Q: The target is a PqqD family protein from Kribbella deserti: MADTATAAYSLPRYVYASITADGAMLLDTRRKGTWFTVNPTGAHLLRLLLAGATLDQAVTALAAFYGTDRTTIGIDMAHLATDLTLHGLLQQPAQVSGK

The starting nanobody is: QVQLQESGGGLVQAGGSLRLSCATSTHELSRMTVAWFRQAPGKEREFVAVLSISGIDADYANSVKNRFTISRDNAKNTVYLQMNSLKPEDTAVYYCAASYQMGLLRRLDEYANWGQGTQVTVSS

Folding the sequences together gives this model.
Amino acid sequence: MADTATAAYSLPRYVYASITADGAMLLDTRRKGTWFTVNPTGAHLLRLLLAGATLDQAVTALAAFYGTDRTTIGIDMAHLATDLTLHGLLQQPAQVSGK
Amino acid sequence: QVQLQESGGGLVQAGGSLRLSCATSTHELSRMTVAWFRQAPGKEREFVAVLSISGIDADYANSVKNRFTISRDNAKNTVYLQMNSLKPEDTAVYYCAASYQMGLLRRLDEYANWGQGTQVTVSS
Repeated sequence: MADTATAAYSLPRYVYASITADGAMLLDTRRKGTWFTVNPTGAHLLRLLLAGATLDQAVTALAAFYGTDRTTIGIDMAHLATDLTLHGLLQQPAQVSGK
Repeated sequence: QVQLQESGGGLVQAGGSLRLSCATSTHELSRMTVAWFRQAPGKEREFVAVLSISGIDADYANSVKNRFTISRDNAKNTVYLQMNSLKPEDTAVYYCAASYQMGLLRRLDEYANWGQGTQVTVSS
């Protein structure tokens, strides 16, 4: 069975991302000329999620890295992850792996 | 380049309501984070409200919580600020701002697209 019980966040195949320390740019190739940007903290979130972290793990790491209140940064990051997902720029982990 | 146009400002008595509108001639607003800022005479421009790109999440300055509501109507390519229970201290020029940057953006320097502003005057 593929490792699918806790699959990572991923970019849909129609999304290209440029993620740097200064932020991220996401291009949605389904629409000509459609791109979005994300600030440095959100870009850091994306790196963690795409590397396999859960949202909870990513928020914990971000709070530690920036030396900030976990609750405050967690609320903003949860909103960002939701916004990315609903806009079709990020795909949540699959809950069930099918063959 | 997105050109924003605010409307709906005016003179209102304390306790009254106004609805501000922010519109553009393009379809871009539906994929932008939109916020309202305000600037009272002699003060710096301050954050009022922000609506996420999806339109599901909003945040507000503490001074306007539970009195103001930000919303969007994608069919009309318009974002609204409903202002209830207005107070004299709400008197200001209100600015609509928009950004392709995602997130609940509360800082002025996160916005590159601004309207010209609409005056709201609340009399006691």

All structures and binding outcomes here are computed predictions, not measurements.

If the nanobody carries S54->K + Y100->Q + L104->I, does binding remain the same?

A: No, predicted binding falls sharply. In the starting binder, S54 in CDR2 hydrogen-bonds to target D83, while in CDR3, Y100 rests against target W35 and L104 against target H79. The variant cannot be placed reliably on the target, and no single substitution can be blamed.

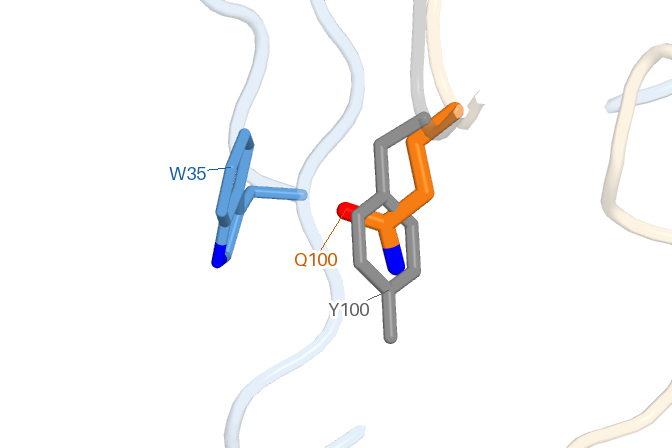
Y100->Q is shown beside target W35, with the old side chain gray, the new one orange and the target residue blue. Only one of the repeated predictions is pictured each time, with dashes for its possible hydrogen bonds; only those that persist from model to model count as bonds in the text.

Q: What happens with I53->P?

A: Predicted binding decreases. Binder I53 lies against target F36 and H87, and its backbone hydrogen-bonds to target D83. Proline lacks an amide hydrogen and restricts the backbone, so it may distort CDR2, though there is no dependable model of this complex to confirm that.

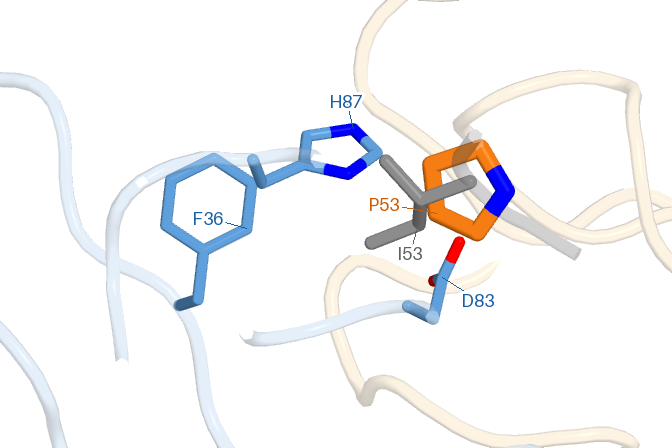
I53->P is shown with target F36, D83 and H87.

Q: Is S30->R beneficial, detrimental or neutral?

A: Neutral, by prediction. Serine and arginine alike only graze target H87 from this CDR1 position. The backbone hydrogen bond from binder I53 to target D83 disappears without evident cost. The substitution is not kept.

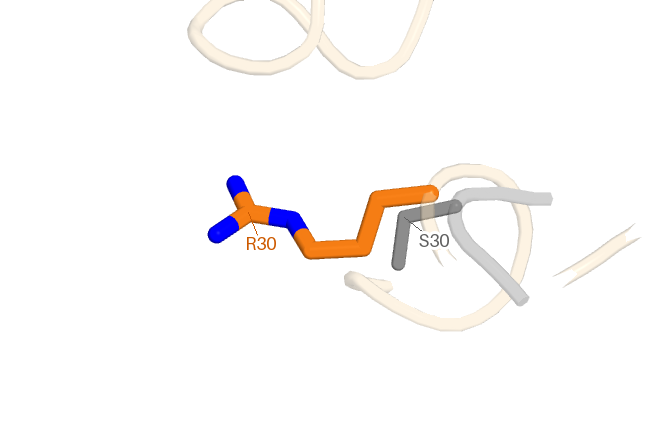
S30->R is shown, with no target residue near enough to draw.

Q: Is L104->I alone tolerated without loss of affinity?

A: Yes, predicted affinity is about unchanged. Leucine sits against target H79, whereas isoleucine hardly reaches it, suggesting that this contact matters little. Binder I53 again loses its backbone bond to target D83. The starting nanobody remains the best design so far.

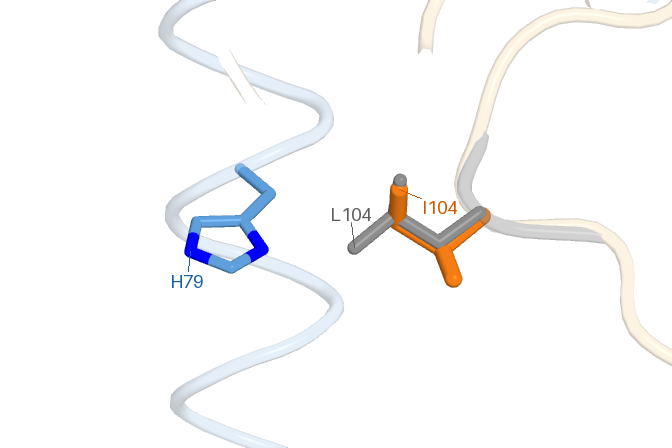
L104->I is shown beside target H79.

Q: With R31->K + I53->L + M102->Q, would binding stay the same?

A: No, it is expected to drop steeply, and no trustworthy binding arrangement emerges. Originally, binder R31 contacts target T34, W35 and F36, binder I53 meets target F36 and H87, and M102 in CDR3 nestles among target F36, D83, L84 and L89. Polar glutamine may suit that largely hydrophobic patch poorly, but the three effects cannot be separated.

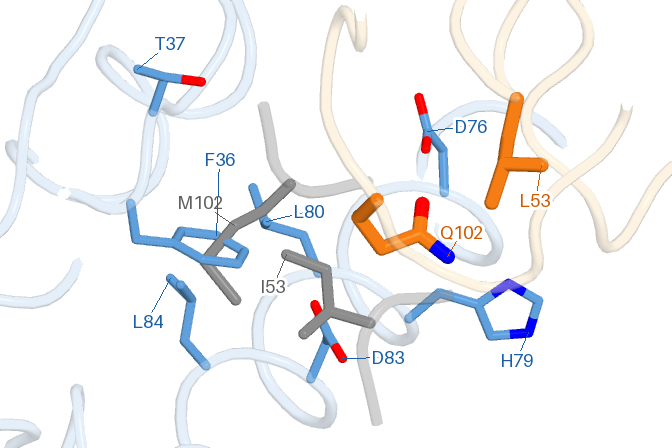
M102->Q + I53->L are shown with target residues including F36, L80, D83 and L84.

Q: Suppose the binder gets R31->D. What happens to binding?

A: Predicted binding increases greatly. The arginine lies against target T34 and F36 and hydrogen-bonds to the backbone of target W35. Aspartate keeps the F36 contact, forms a salt bridge with the target's own R31 and hydrogen-bonds to target H87. Swapping a like charge for a complementary one probably explains the gain. Binder S54 also gains packing against target D83, and binder Y100 against target T34 and F36. This becomes the best design so far and the base for further substitutions.

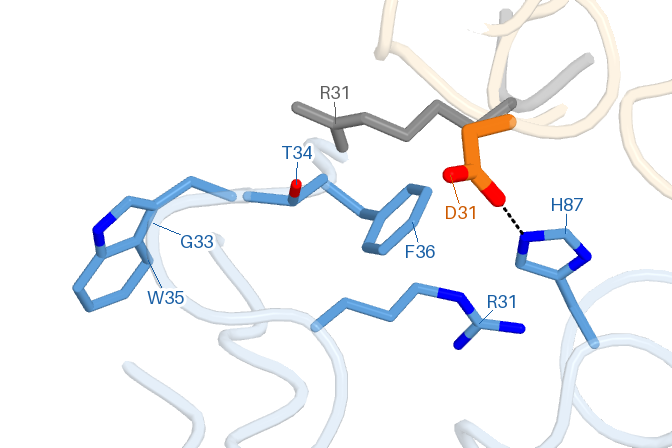
Binder R31->D is shown with target residues including R31, T34, F36 and H87.

Q: Which label fits M102->W: beneficial, detrimental or neutral?

A: Strongly detrimental, in the prediction. Tryptophan keeps methionine's contacts and adds target V38, L80 and H87, so lost contact is not the explanation. The large ring may fit too tightly and shift the binder, whose D57 now sits near the like-charged target D83. Methionine stays.

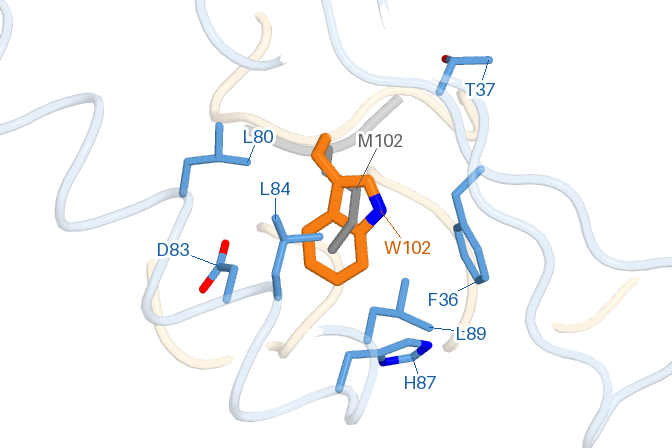
M102->W is shown with target residues including F36, L80, L84 and L89.

Q: Can the binder take D31->F without losing affinity?

A: No, much of the predicted affinity is lost. Phenylalanine touches the same target residues, R31, F36 and H87, but cannot make aspartate's salt bridge or hydrogen bond. Those polar interactions seem to be what this site rewards.

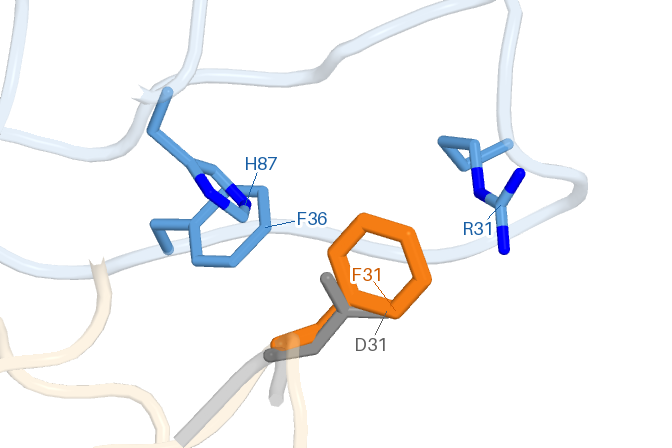
Binder D31->F is shown with target R31, F36 and H87.

Q: If S52->V is the only difference from the best design so far, is binding the same?

A: No, modelled binding decreases. S52 in CDR2 hydrogen-bonds to target D83, whereas valine merely presses against it, probably leaving the carboxylate short of a polar partner.

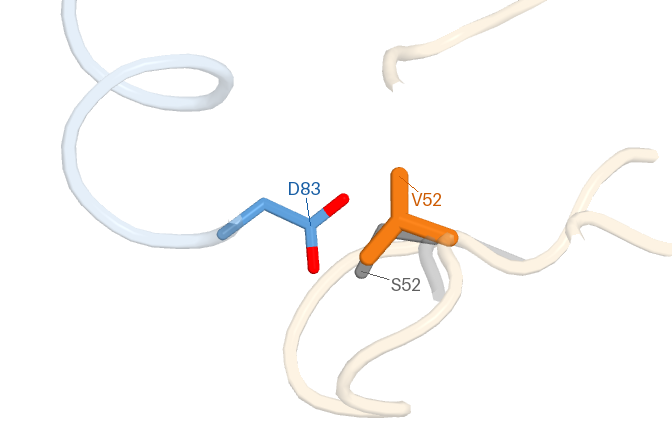
S52->V is shown beside target D83.

Q: And what does S52->E do?

A: Predicted binding decreases here too. Glutamate gives up the hydrogen bond and puts a negative charge against target D83, where repulsion is likely. Both results point to a small hydrogen-bond donor at binder position 52.

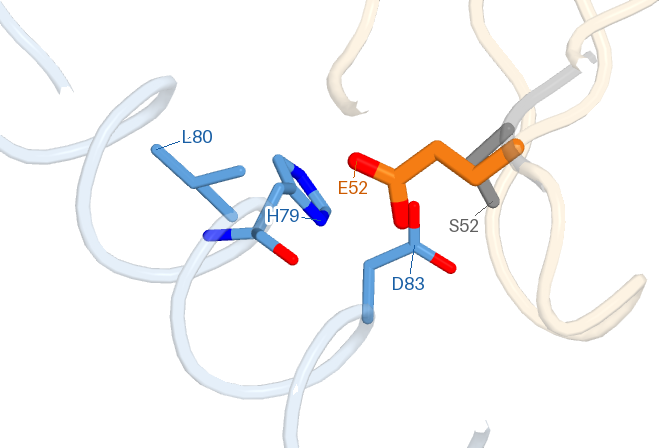
S52->E is shown with target H79, L80 and D83.

Q: How would you label Q101->D?

A: Detrimental, with a large predicted loss. Q101 in CDR3 only brushes target T37 and N39, while aspartate hydrogen-bonds to T37. That looks like a gain, so the contacts do not explain the result.

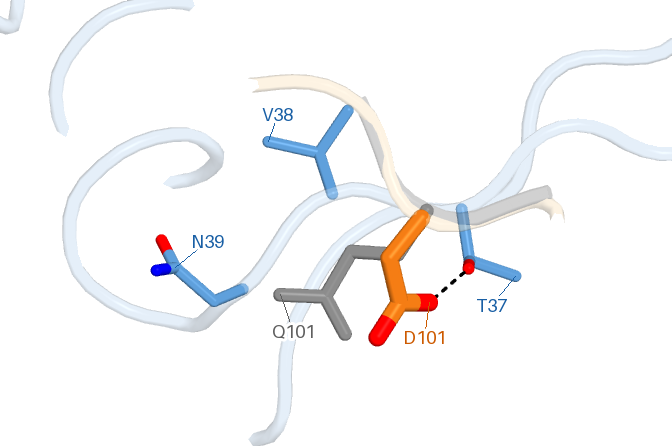
Q101->D is shown with target T37, V38 and N39.

Q: Is G103->D tolerated?

A: No, computed affinity falls sharply. Binder G103 skims target L80 and D83, whereas aspartate lies against target N39 and hydrogen-bonds to it. Meanwhile binder I56 trades target L86 for T82. A side chain here may nudge the binder out of position, or CDR3 may need glycine's flexibility.

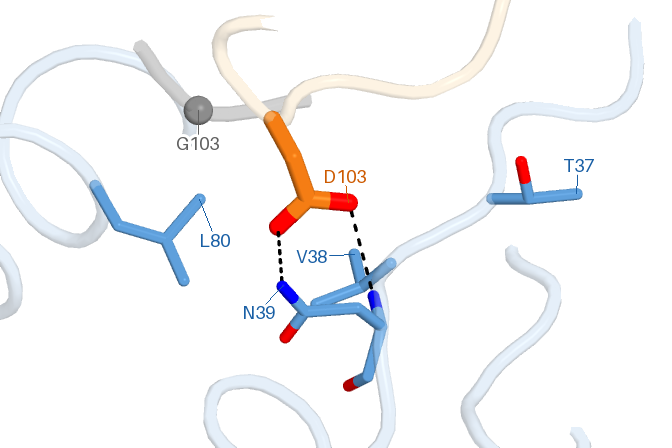
G103->D is shown with target T37, V38, N39 and L80.

Q: Would Y100->K + M102->I + R106->K leave binding unchanged?

A: No, predicted binding increases. Binder Y100 rests on target T34 and F36, while lysine lies against target W35. At binder position 102, isoleucine keeps target F36 and L84, gives up D83 and L89, and adds L80. Both positions retain their backbone hydrogen bonds with the backbone of target T37. Neither arginine nor lysine at binder position 106 makes a lasting contact. A better hydrophobic fit is plausible, but no substitution can be credited individually. All three join D31 in the best design so far.

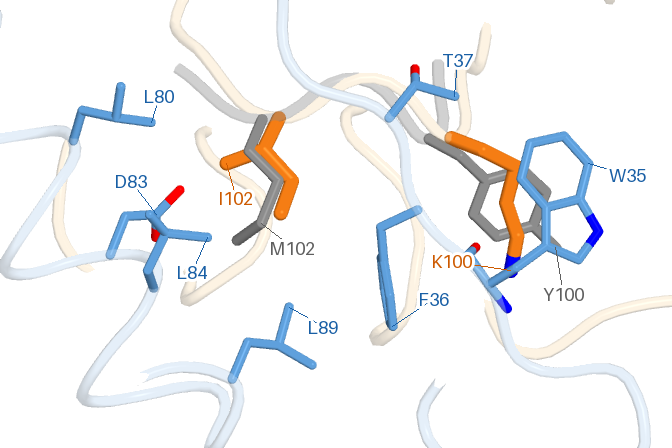
M102->I + Y100->K are shown with target residues including W35, F36, T37, L80 and L84.

Q: What happens if K100->L follows?

A: Binding is predicted to decrease. Leucine preserves the backbone pairing with target T37 but contacts target F36 instead of W35. Lysine's long, positively charged side chain may suit the tryptophan ring better. Elsewhere, CDR2 gains some packing, but binder D57 approaches target D83, which could repel it. Lysine stays.

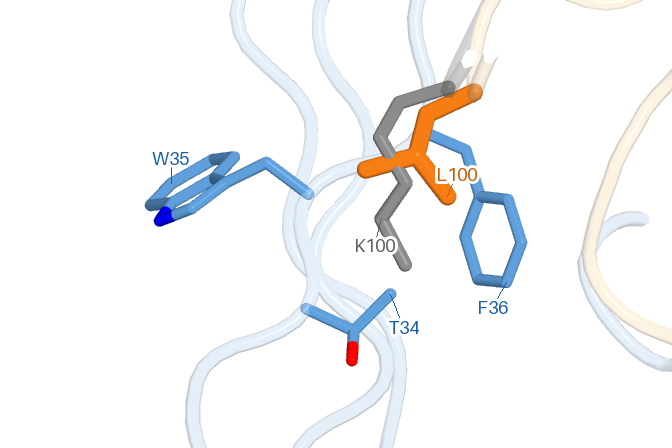
K100->L is shown with target T34, W35 and F36.

Q: Is I53->R beneficial, detrimental or neutral?

A: Severely detrimental, according to the prediction, which finds no convincing placement for the binder. Isoleucine sits against the rings of target F36 and H87. A long, charged arginine probably fits that surface poorly.

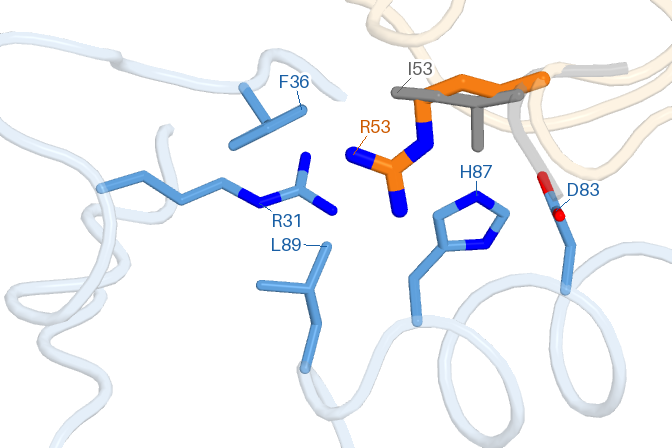
I53->R is shown with target R31, F36, D83, H87 and L89.

Q: Does affinity hold with S54->N + Q101->N + G103->H?

A: No, predicted affinity drops a long way. Binder N54 still hydrogen-bonds to target D83 but lacks serine's backbone bond to it, and touches target L86, which binder I56 leaves. Binder N101 and H103 replace glancing contacts with hydrogen bonds to target N39, and the histidine also meets target V38 and L80. Binder D57 again nears target D83. Larger residues at 54 and 103 may displace the loops, though their separate effects are unknown.

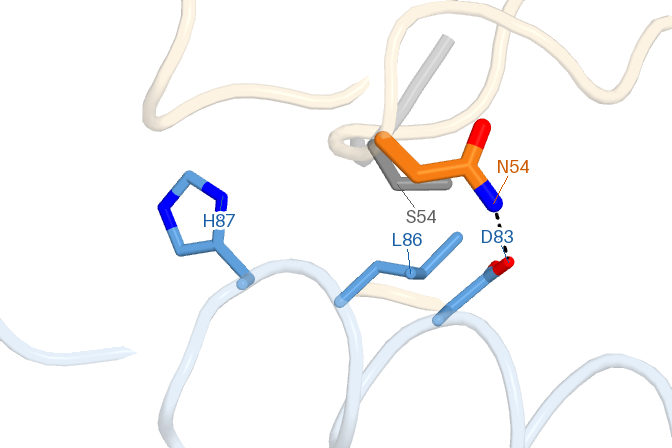
S54->N is shown with target D83, L86 and H87.

Q: Would binding stay the same with D31->F + I56->V + K100->F?

A: No, it is expected to weaken greatly. Binder F31 forfeits the salt bridge to target R31 and the hydrogen bond to target H87. Binder V56 keeps isoleucine's contact with target L86, and binder F100 meets target T34 instead of W35. D31->F is damaging alone in an earlier variant, so it probably contributes here.

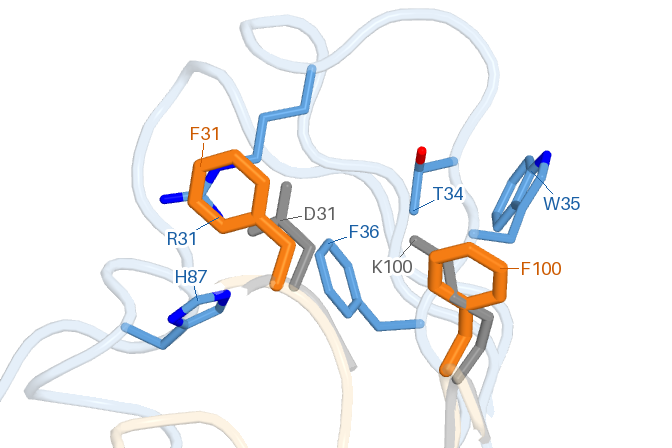
Binder D31->F + K100->F are shown with target R31, T34, W35, F36 and H87.

Q: Suppose the substitutions are S52->F + S54->L + G103->A. What happens?

A: Predicted binding decreases sharply, and the complex is too uncertain to show new contacts. Both binder serines hydrogen-bond to target D83, which binder G103 lightly touches. Replacing their hydroxyls with bulky hydrophobic groups plausibly strands that charge, though alanine may also play a part.

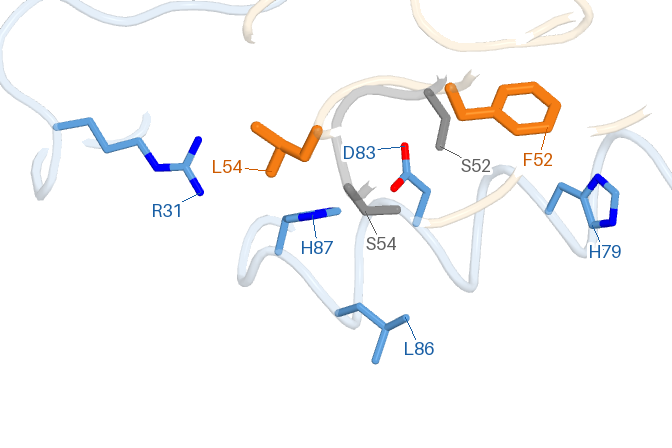
S54->L + S52->F are shown with target residues including H79, D83, L86 and H87.

Q: Which label does D57->Y get?

A: Beneficial, by prediction, and it is kept. Aspartate at this CDR2 position contacts target H79, while tyrosine covers both H79 and T82. Binder I53 gains packing against target D83, and binder S54 against target L86. The ring probably fits the helix surface better, and removing a negative charge near target D83 may help too.

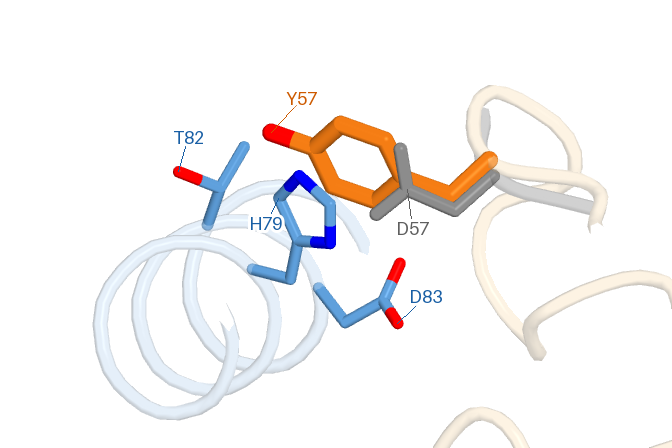
D57->Y is shown with target H79, T82 and D83.

Q: Which design comes out best overall?

A: The one carrying R31->D + D57->Y + Y100->K + M102->I + R106->K. It is predicted to bind far better than the starting nanobody, with a confidently modelled interface.

Its sequence is: QVQLQESGGGLVQAGGSLRLSCATSTHELSDMTVAWFRQAPGKEREFVAVLSISGIYADYANSVKNRFTISRDNAKNTVYLQMNSLKPEDTAVYYCAASKQIGLLKRLDEYANWGQGTQVTVSS

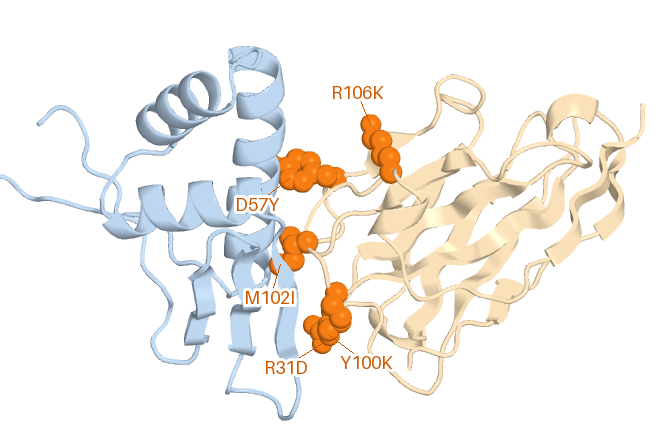
The whole final complex is shown with the target pale blue, the binder pale orange and the side chains that differ from the start as orange spheres.

Q: What does this target want from a binder?

A: In CDR1, the predictions favor aspartate at position 31, facing target R31 and H87. In CDR2, they favor serines at 52 and 54 to hydrogen-bond with target D83, isoleucine at 53 against target F36 and H87, and tyrosine at 57 over target H79 and T82, with binder I56 resting on target L86. In CDR3, they favor backbone pairing with target T37, lysine at 100 beside target W35, a medium-sized hydrophobic residue at 102 against target F36 and L80, and keeping binder Q101 and G103.

They disfavor arginine or phenylalanine at binder position 31, proline or arginine at 53, tryptophan at 102, and acidic residues at 52, 101 or 103. Matching charge and size appears to count for more than simply adding contacts.